Client: What is the target, and where does the binder sit?

Consultant: It is an ArsR-type helix-turn-helix protein from Actinomycetes, or possibly one domain of it. The binder, a nanobody, sits on a patch of helices and adjoining loops. Every structure and outcome here comes from computation, with nothing measured in a lab.

Client: These are the sequences, each numbered sequentially rather than by an antibody scheme.

Target: MSAAVTTPSRTIPADVLAASELLTALAFPLRLSIVALLDEHGSRCVHQLVDALGVPQPLVSQHLRVLRGAGLVTGVRRHREVDYRLVDGHVAHIVRDAIAHAGHRGTAAHPESTAHRENPEENA

Starting nanobody: QVQLQESGGGLVQAGGSLRLSCAASGSVSSLDLMGWYRQAPGKQREFVAISYGDDTLYAGSVKGRFTISRDNAKNTVYLQMNSLEPEDTAVYYCNVFGFLPHYWGQGTQVTVSA

The predicted pose of the binder on its target:
């Protein structure tokens, strides 16, 4: 049964569409890694990201373009290189919370329950 | 935690072929980068081929001669190496990366004699 809709058209609010696009741009582990590094260090050029991530430069550059196109990362030209940074603190917060939630390592093991802790996710 | 086991290395004459395999144990997503790096004596480890999603990336020195393939159901990546040259002599390492850290195999030696 559709939600009381006979013929009306529905539009998704612009900010909800933008949020969906933001989350889509973040839905790749390498892009989450890039965001985490930029959050940790404030800004980084491509070579610094390549060194930290240990993946080929074409991949880092490709994923930076995705993040930049989604408005999550900005680049500032400095001499012979571009320094990348997050556009604001909201991006960092979203990524940190998503990783923390997925990790579920916040449940501290009691000393007496250490023997039961073979997988942190299973101690929930 | 991912453990990687390479196989298929060996000694081959120039112009020959070898096929490397790498099986991953543990949780590996189809979104993880899986692939091969190599390290020749006295050189830094260098990228060879990576499979990620439905895409691949090859180092220029091996493009057209090497083919990476991936079986996500078996968490296994393969490297078909054709038209081998002495310059391809190296220890080849399997690698998985989705989020730090990288996971590496022990390496398999490939030696190409002139």
């Amino acid at each position: 049964m559709s939600a009381a809709v006979t013929t009306p058209s529905r539009t998704i609010p612009a900010d909800v569409l933008a949020a969906s696009e933001l989350l889509t741009a973040l839905a790749f582990p390498l892009r989450l890694s890039i965001v985490a590094l930029l959050d940790e260090h404030g800004s980084r050029c491509v070579h610094q990201l390549v060194d930290a991530l240990g993946v080929p430069q074409p991949l880092v550059s490709q994923h930076l373009r995705v993040l930049r196109g989604a408005g999550l990362v900005t680049g500032v030209r400095r001499h012979r290189e571009v320094d990348y940074r997050l556009v604001d603190g909201h991006v960092a917060h979203i990524v940190r919370d998503a990783i923390a939630h997925a990790g579920h390592r916040g449940t501290a093991a009691h000393p007496e329950s250490t023997a039961h802790r073979e997988n942190p996710e299973e101690n929930a | 935690q991912v453990q990687l086991q390479e196989s298929g290395g060996g000694l081959v004459q120039a112009g020959g072929s070898l096929r490397l395999s790498c099986a991953a144990s543990g949780s590996v997503s189809s979104l993880d980068l899986m692939g091969w790096y190599r390290q020749a004596p006295g050189k830094q480890r260098e990228f060879v081929a990576i499979s990620y999603g439905d895409d691949t990336l090859y180092a220029g020195s091996v493009k057209g001669r090497f083919t990476i393939s991936r079986d996500n159901a078996k968490n296994t990546v393969y490297l078909q190496m054709n038209s081998l040259e002495p310059e391809d002599t190296a220890v080849y390492y399997c690698n998985v990366f989705g989020f730090l850290p990288h996971y590496w195999g022990q390496g398999t030696q490939v030696t190409v004699s002139a």

What happens with Leu33Pro and Gly53Ala in the binder?

Consultant: Leu33 in CDR1 rests against target Val55, while Gly53 in CDR2 has no lasting contact. The pair brings a large predicted loss, and the binder finds no reliable placement. Both substitutions restrict the backbone, which may distort the loops, but their effects cannot be separated.

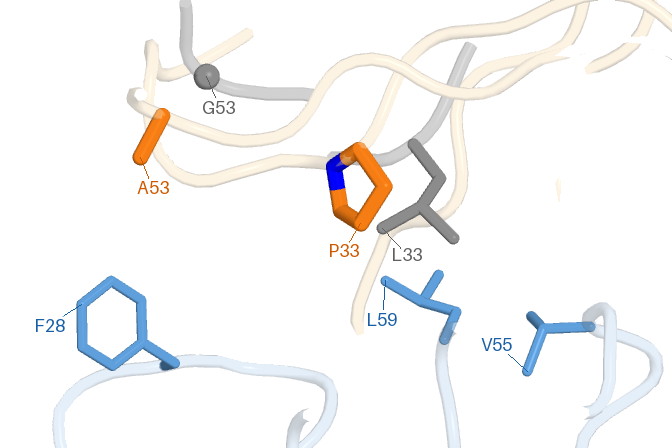
Leu33Pro and Gly53Ala near target Phe28, Val55 and Leu59, with old side chains gray, new ones orange and target residues blue. In every panel, a dashed line is a polar contact in that particular model; the text counts only contacts that most of the models share.

Client: What about Phe97Leu with Phe99Leu, in CDR3?

Consultant: Phe97 touches target Val55, and Phe99 meets target Ser33 and Ile99. This candidate scores far below the starting design and has no trustworthy pose. Leucine is still hydrophobic, so the breadth of one or both rings probably matters.

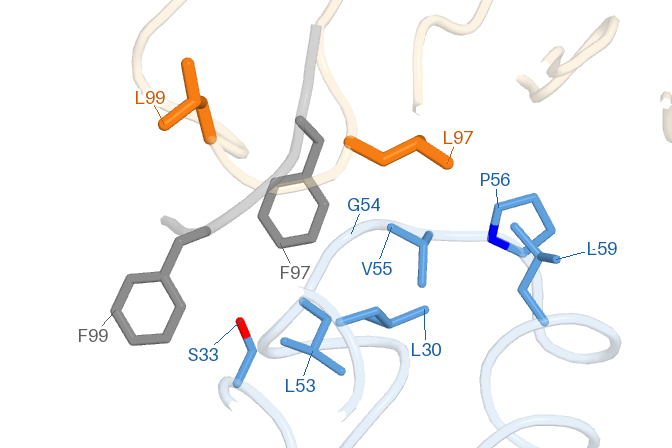
Phe97Leu and Phe99Leu laid onto the earlier pose, near target Ser33, Leu53 and Val55.

Client: And Ser30Arg with Leu31Asn, in CDR1?

Consultant: Ser30 has no regular partner, while Leu31 lies against target Phe28 and Pro29. The pair is predicted to improve binding and becomes the current lead. Asn31 keeps those neighbors and Arg30 makes no steady contact, so the contacts do not explain the gain.

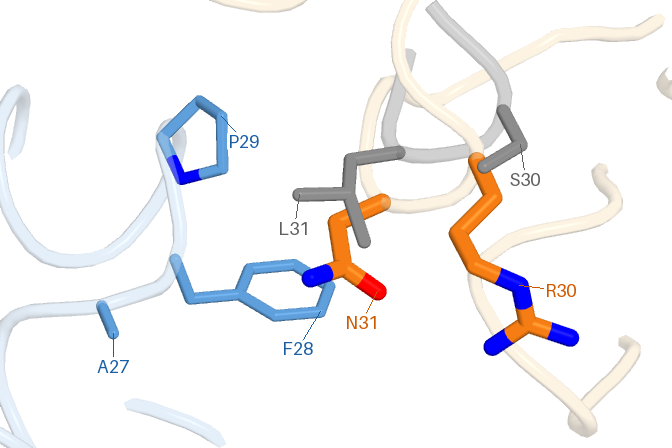
Leu31Asn and Ser30Arg beside target Ala27, Phe28 and Pro29.

Client: How does that lead respond to Asp32Asn and Leu33Pro?

Consultant: Asp32 grazes target Pro29, and Leu33 now sits among target Leu30, Val55 and Leu59. Predicted affinity is much lower, with no dependable pose. Proline at 33 is common to this loss and the first, suggesting that it fits poorly with the loops as they stand.

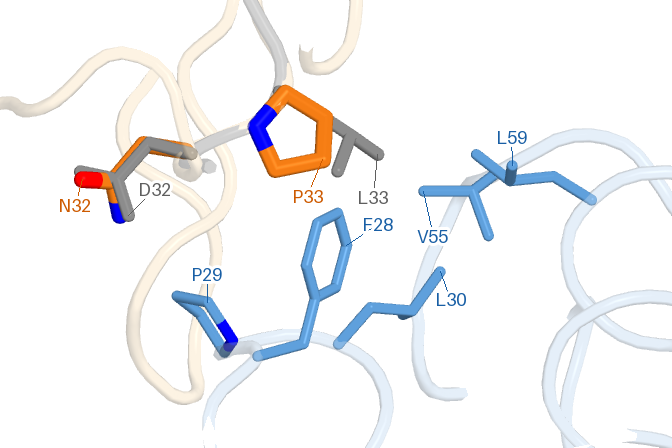
Leu33Pro and Asp32Asn with target Pro29, Leu30, Val55 and Leu59.

Client: What do Phe99Trp and Leu100Ile do?

Consultant: In the current lead, Phe99 lightly touches target Pro29, Leu32 and Ser33, and Leu100 brushes target Ala52 and Leu53. The substitutions are predicted to destabilize the complex greatly. Trp99 lies against target Ser33 and Ala36, Ile100 skims target Leu37, and binder Phe97 picks up target Leu53. New contacts are evidently not enough, and the larger ring or the branched isoleucine may strain the loop.

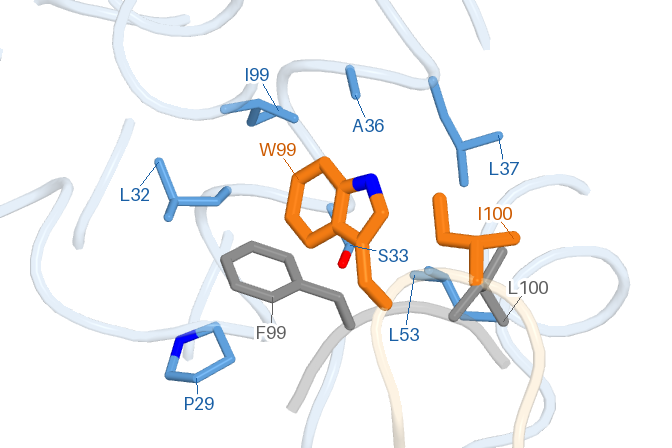
Phe99Trp and Leu100Ile near target Ser33, Ala36 and Leu37.

Client: Suppose we combine Leu57Trp, Phe97Val, Gly98Thr and Phe99Tyr.

Consultant: Leu57 in CDR2 covers target Pro56, Pro58 and Leu59, and Phe97 contacts target Leu30 and Val55. Gly98 and Phe99 both brush the target around Pro29 and Ser33. The result is a large predicted loss, leaving the placement uncertain. Shrinking 97 or enlarging 57 could spoil the hydrophobic fit, though no single substitution can be blamed.

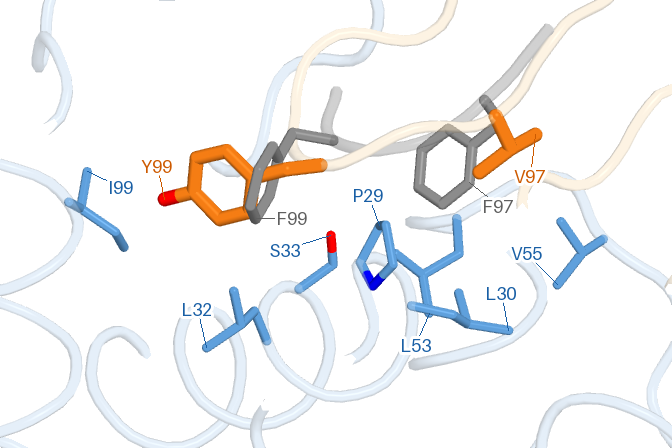
Phe99Tyr and Phe97Val near target Leu30, Leu32, Ser33 and Val55.

Client: How about Asp32Asn with Leu100Gly?

Consultant: Both old side chains make only glancing contact, Asp32 with target Pro29 and Leu100 with target Ala52 and Leu53. Predicted affinity is about unchanged, so the current lead stays. Asn32 still grazes target Pro29, Gly100 skims target Ser33, and binder Phe97 adds target Ser33 and Leu53. The leucine may contribute little in this design, or those additions may offset its removal.

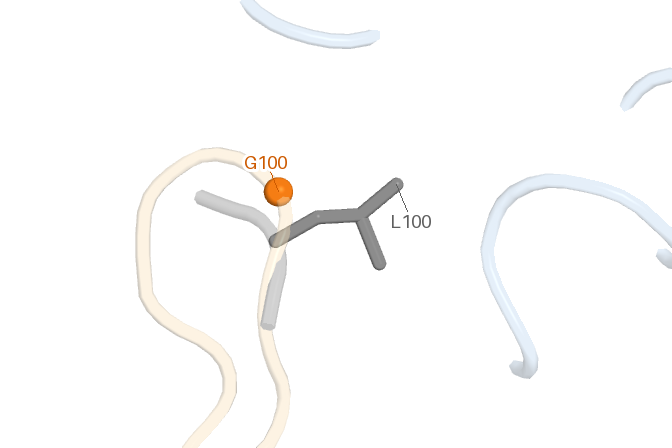
Leu100Gly with the old binder laid onto the new pose and no target residue close enough to draw.

Client: What if CDR2 takes Tyr52Leu and Leu57Val?

Consultant: Tyr52 lies against target Phe28 and Leu59 and hydrogen-bonds to target Gln62. Leu57 covers target Pro56, Pro58 and Leu59. The pair is predicted to impair binding severely, and no clear pose emerges. Leucine cannot make that hydrogen bond and valine has less reach, either of which could loosen CDR2.

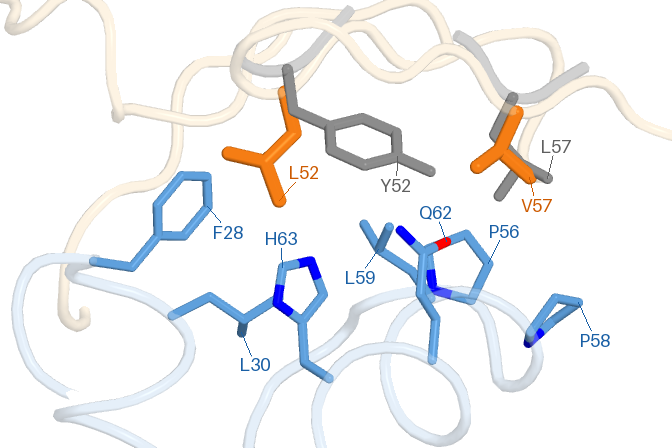
Tyr52Leu and Leu57Val near target Phe28, Pro56, Leu59 and Gln62.

Client: And Gly98Trp with Phe99Val?

Consultant: Gly98 brushes target Pro29, Leu30 and Ser33, while Phe99 brushes target Pro29, Leu32 and Ser33. This candidate scores far below the current lead, without a credible placement. There may be no room for tryptophan so near the helix, and valine gives up the ring at 99.

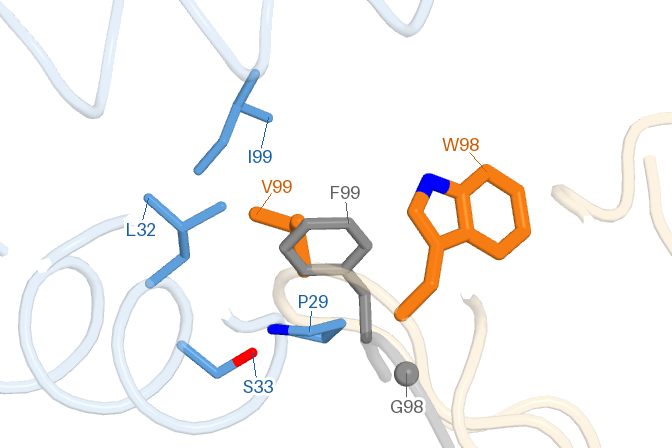
Phe99Val and Gly98Trp beside target Pro29, Leu32, Ser33 and Ile99.

Client: What comes of Leu33Pro, Tyr52Glu, Gly98Thr and Pro101Lys together?

Consultant: Leu33 contacts target Leu30, Val55 and Leu59, and Tyr52 meets target Phe28, Leu59 and Gln62. Gly98 grazes the helix around target Pro29, and Pro101 has no steady partner. The set is predicted to stabilize the complex, and it becomes the current lead.

Pro33 retains target Leu30 and Leu59, while Glu52 touches target Phe28 and hydrogen-bonds to target His63. Thr98 skims target Pro29, and Lys101 stays free. Elsewhere, binder Asn31 bonds to the backbone of target Ala27, binder Asp55 bonds to target Gln62, and binder Phe97 reaches target Ser33. This polar network plausibly helps, though no substitution can take sole credit. Proline's fit at 33 apparently depends on its neighbors.

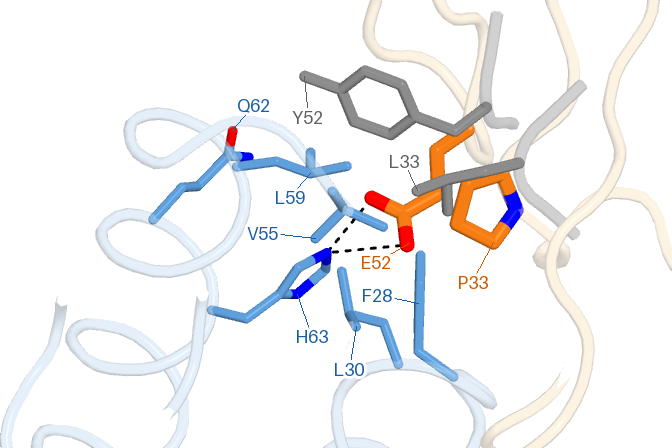
Tyr52Glu and Leu33Pro with target Phe28, Leu30, Leu59 and His63.

Client: From there, what do Asp32Met and Phe99Asn do?

Consultant: Asp32 still grazes target Pro29, but Phe99 now nestles among target Leu32, Ser33, Ala36 and Ile99. Predicted affinity is lower. Met32 keeps the light touch, Asn99 has no lasting contact, and binder Leu100 loses its backbone hydrogen bond to target Ser33. A small polar side chain probably leaves this mostly hydrophobic patch unfilled.

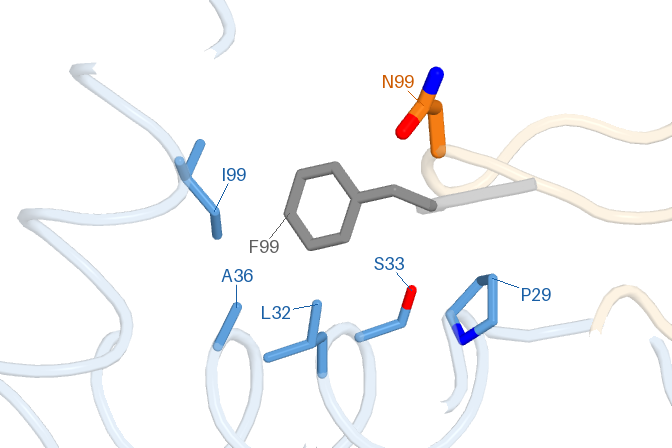
Phe99Asn near target Leu32, Ser33, Ala36 and Ile99.

Client: Consider Glu52Ile, Asp55Tyr, Phe99His and His102Val.

Consultant: Glu52 hydrogen-bonds to target His63, Asp55 to target Gln62, and His102 to the backbone of target Leu53 and Gly54. Phe99 fills the patch by target Leu32. Together they give a large predicted loss.

The pose shifts, with Ile52 against target Phe28 and Pro29, Tyr55 against target Leu59, Val102 against target Ala52 and Leu53, and His99 disengaged. Binder Asn95 gains a bond to the backbone of target Gly54, but binder Asn31 loses target Ala27 and Phe28, and binder Leu57 leaves target Pro56. Nonpolar contact seems a poor substitute for the directional bonds that position the loops.

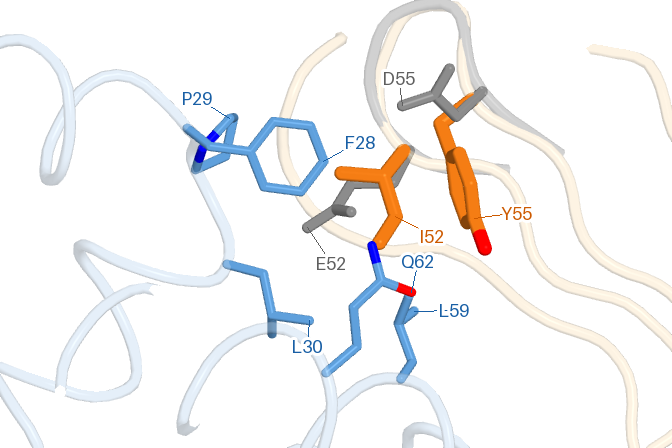
Glu52Ile and Asp55Tyr near target Phe28, Pro29, Leu59 and Gln62, with the old binder laid onto the new pose.

Client: What about Val28Ile and Asp32Asn?

Consultant: Val28 in CDR1 has no regular target contact, and Asp32 grazes target Pro29. This candidate scores above the current lead and replaces it. Ile28 likewise has no steady partner and Asn32 keeps the same light touch, so the contacts offer no explanation. Subtle changes in loop shape or charge are possible.

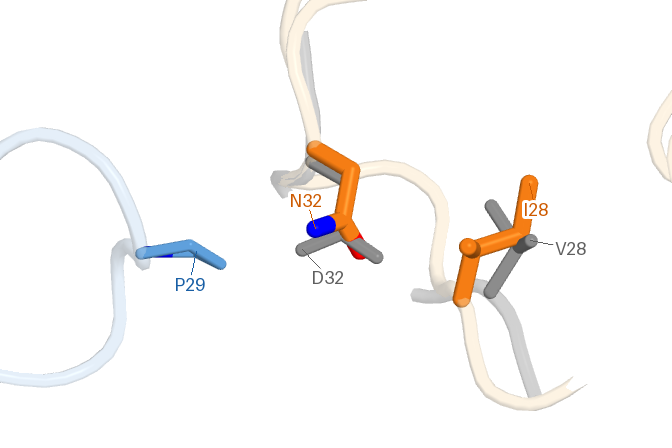
Asp32Asn and Val28Ile with target Pro29.

Client: How do Pro33Tyr and Leu100Tyr fare?

Consultant: Pro33 touches target Leu30 and Leu59. Leu100 lies against target Ser33 and Leu37, with its backbone bonded to that serine. The pair is predicted to impair binding sharply. Tyr33 contacts target Val55, Pro56 and Leu59 but not Leu30, while Tyr100 keeps the bond and trades target Leu37 for Ala36. One or both rings may be too bulky for the original seats.

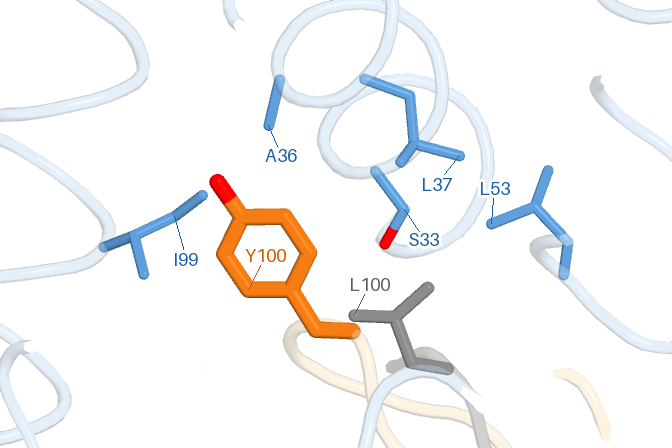
Leu100Tyr near target Ser33, Ala36 and Leu37.

Client: And Phe99Ser with Leu100Thr?

Consultant: Phe99 contacts target Leu32, Ser33, Ala36 and Ile99, and Leu100 contacts target Ser33 and Leu37. Predicted affinity is far lower. Ser99 makes a backbone hydrogen bond to target Ser33, but Thr100 disengages. Binder Pro33 loses target Leu30, binder Phe97 loses target Ser33, and framework Tyr37 loses its bond to the backbone of target Gly54. Removing this hydrophobic pair seems to loosen the wider interface.

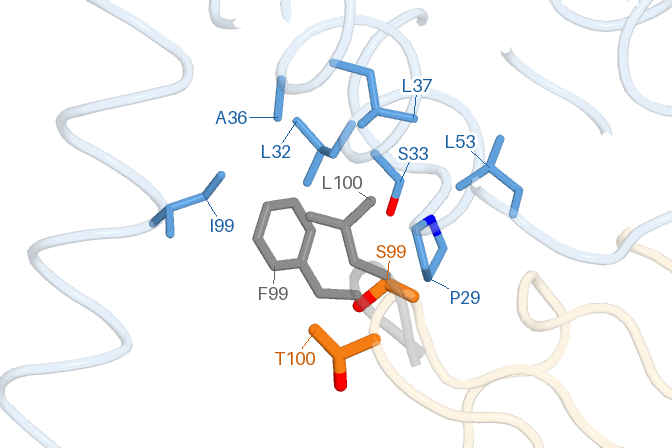
Phe99Ser and Leu100Thr near target Leu32, Ser33, Ala36 and Leu37.

Client: What happens with Asn32Asp and Phe99Ile?

Consultant: Asn32 brushes target Pro29, and Phe99 spans target Leu32, Ser33, Ala36 and Ile99. These substitutions are predicted to destabilize the complex greatly. Asp32 still brushes the proline, while the new isoleucine touches target Pro29, Leu32 and Ile99 but misses Ser33 and Ala36. Binder Asn31 also loses its bond to target Ala27. A branched chain probably cannot mimic the flat ring, and the restored charge may contribute.

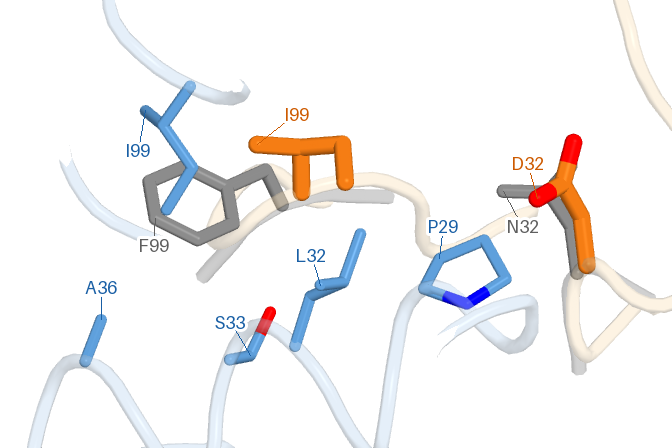
Phe99Ile and Asn32Asp with target Pro29, Leu32 and Ile99.

Client: How about Phe99Leu and Leu100Glu?

Consultant: Phe99 occupies that same patch, with Leu100 beside it on target Ser33 and Leu37. The outcome is a predicted loss. Leu99 holds only target Leu32 and Ile99, and Glu100 just skims target Ser33 and Ala36, without the backbone bond. Leucine seems to fill the space only partly, and a carboxylate is an unlikely match for target Leu37.

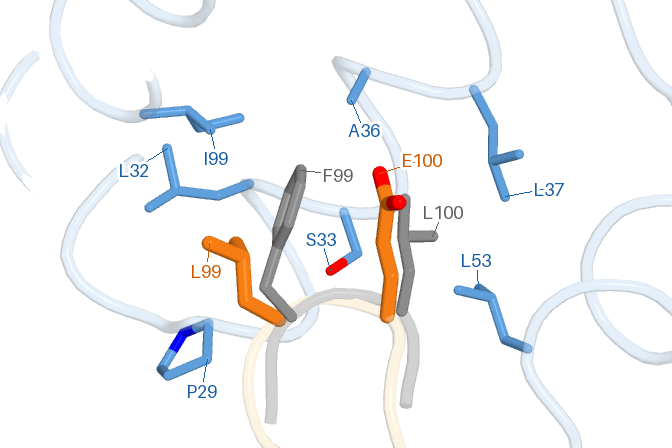
Phe99Leu and Leu100Glu near target Leu32, Ser33, Ala36 and Ile99.

Client: What do Asn32Leu and Leu100Pro do?

Consultant: Asn32 grazes target Pro29, while Leu100 contacts target Leu37 and bonds through its backbone to target Ser33. The candidate scores far below the current lead. Leu32 presses on target Pro29, but Pro100 disengages. Some contacts form, including binder Phe99 with target Leu53, yet binder Asn31 and Tyr37 lose their hydrogen bonds and binder Pro33 leaves target Leu30. Proline lacks a backbone NH and stiffens the loop, which may unseat CDR3.

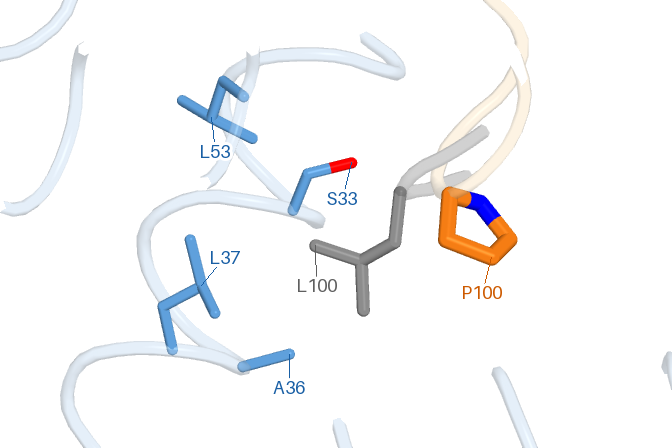
Leu100Pro near target Ser33, Ala36, Leu37 and Leu53.

Client: Which design is best overall?

Consultant: The current lead, carrying Val28Ile, Ser30Arg, Leu31Asn, Asp32Asn, Leu33Pro, Tyr52Glu, Gly98Thr and Pro101Lys. Its predicted affinity is far higher than the starting design's, and its interface is modelled with confidence.

Final nanobody: QVQLQESGGGLVQAGGSLRLSCAASGSISRNNPMGWYRQAPGKQREFVAISEGDDTLYAGSVKGRFTISRDNAKNTVYLQMNSLEPEDTAVYYCNVFTFLKHYWGQGTQVTVSA

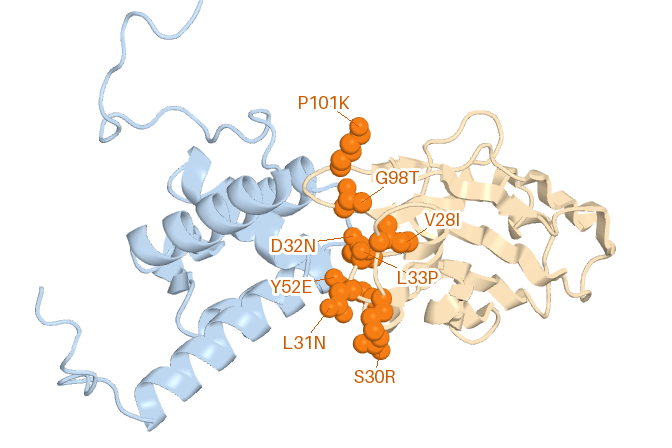
The whole final complex, with the target pale blue, the binder pale orange and side chains that differ from the start as orange spheres.

Client: So what does this target want from a binder?

Consultant: The predictions favor a hydrophobic core led by CDR3. Binder Phe97 covers target Leu30, Ser33, Leu53 and Val55, binder Phe99 fills the patch around target Leu32, Ala36 and Ile99, and binder Leu100 meets target Leu37. Every candidate replacing Phe99 scores lower, though each carries other substitutions too. Binder Pro33, Phe47, Ile50 and Leu57 add nonpolar contact, chiefly along target Pro56 to Leu59.

Around that core, they favor hydrogen-bonding side chains. Binder Glu52 pairs with target His63, and binder Asp55 with target Gln62. Binder Asn31, Tyr37 and His102 reach the target backbone at Ala27, Gly54 and the Leu53–Gly54 stretch, respectively.

The predictions argue against replacing either CDR3 phenylalanine, putting very bulky groups at binder 33 or 98, placing proline at binder 100, or exchanging the polar rim for hydrophobic side chains. They favor proline at binder 33 only alongside the substitutions that arrive with it.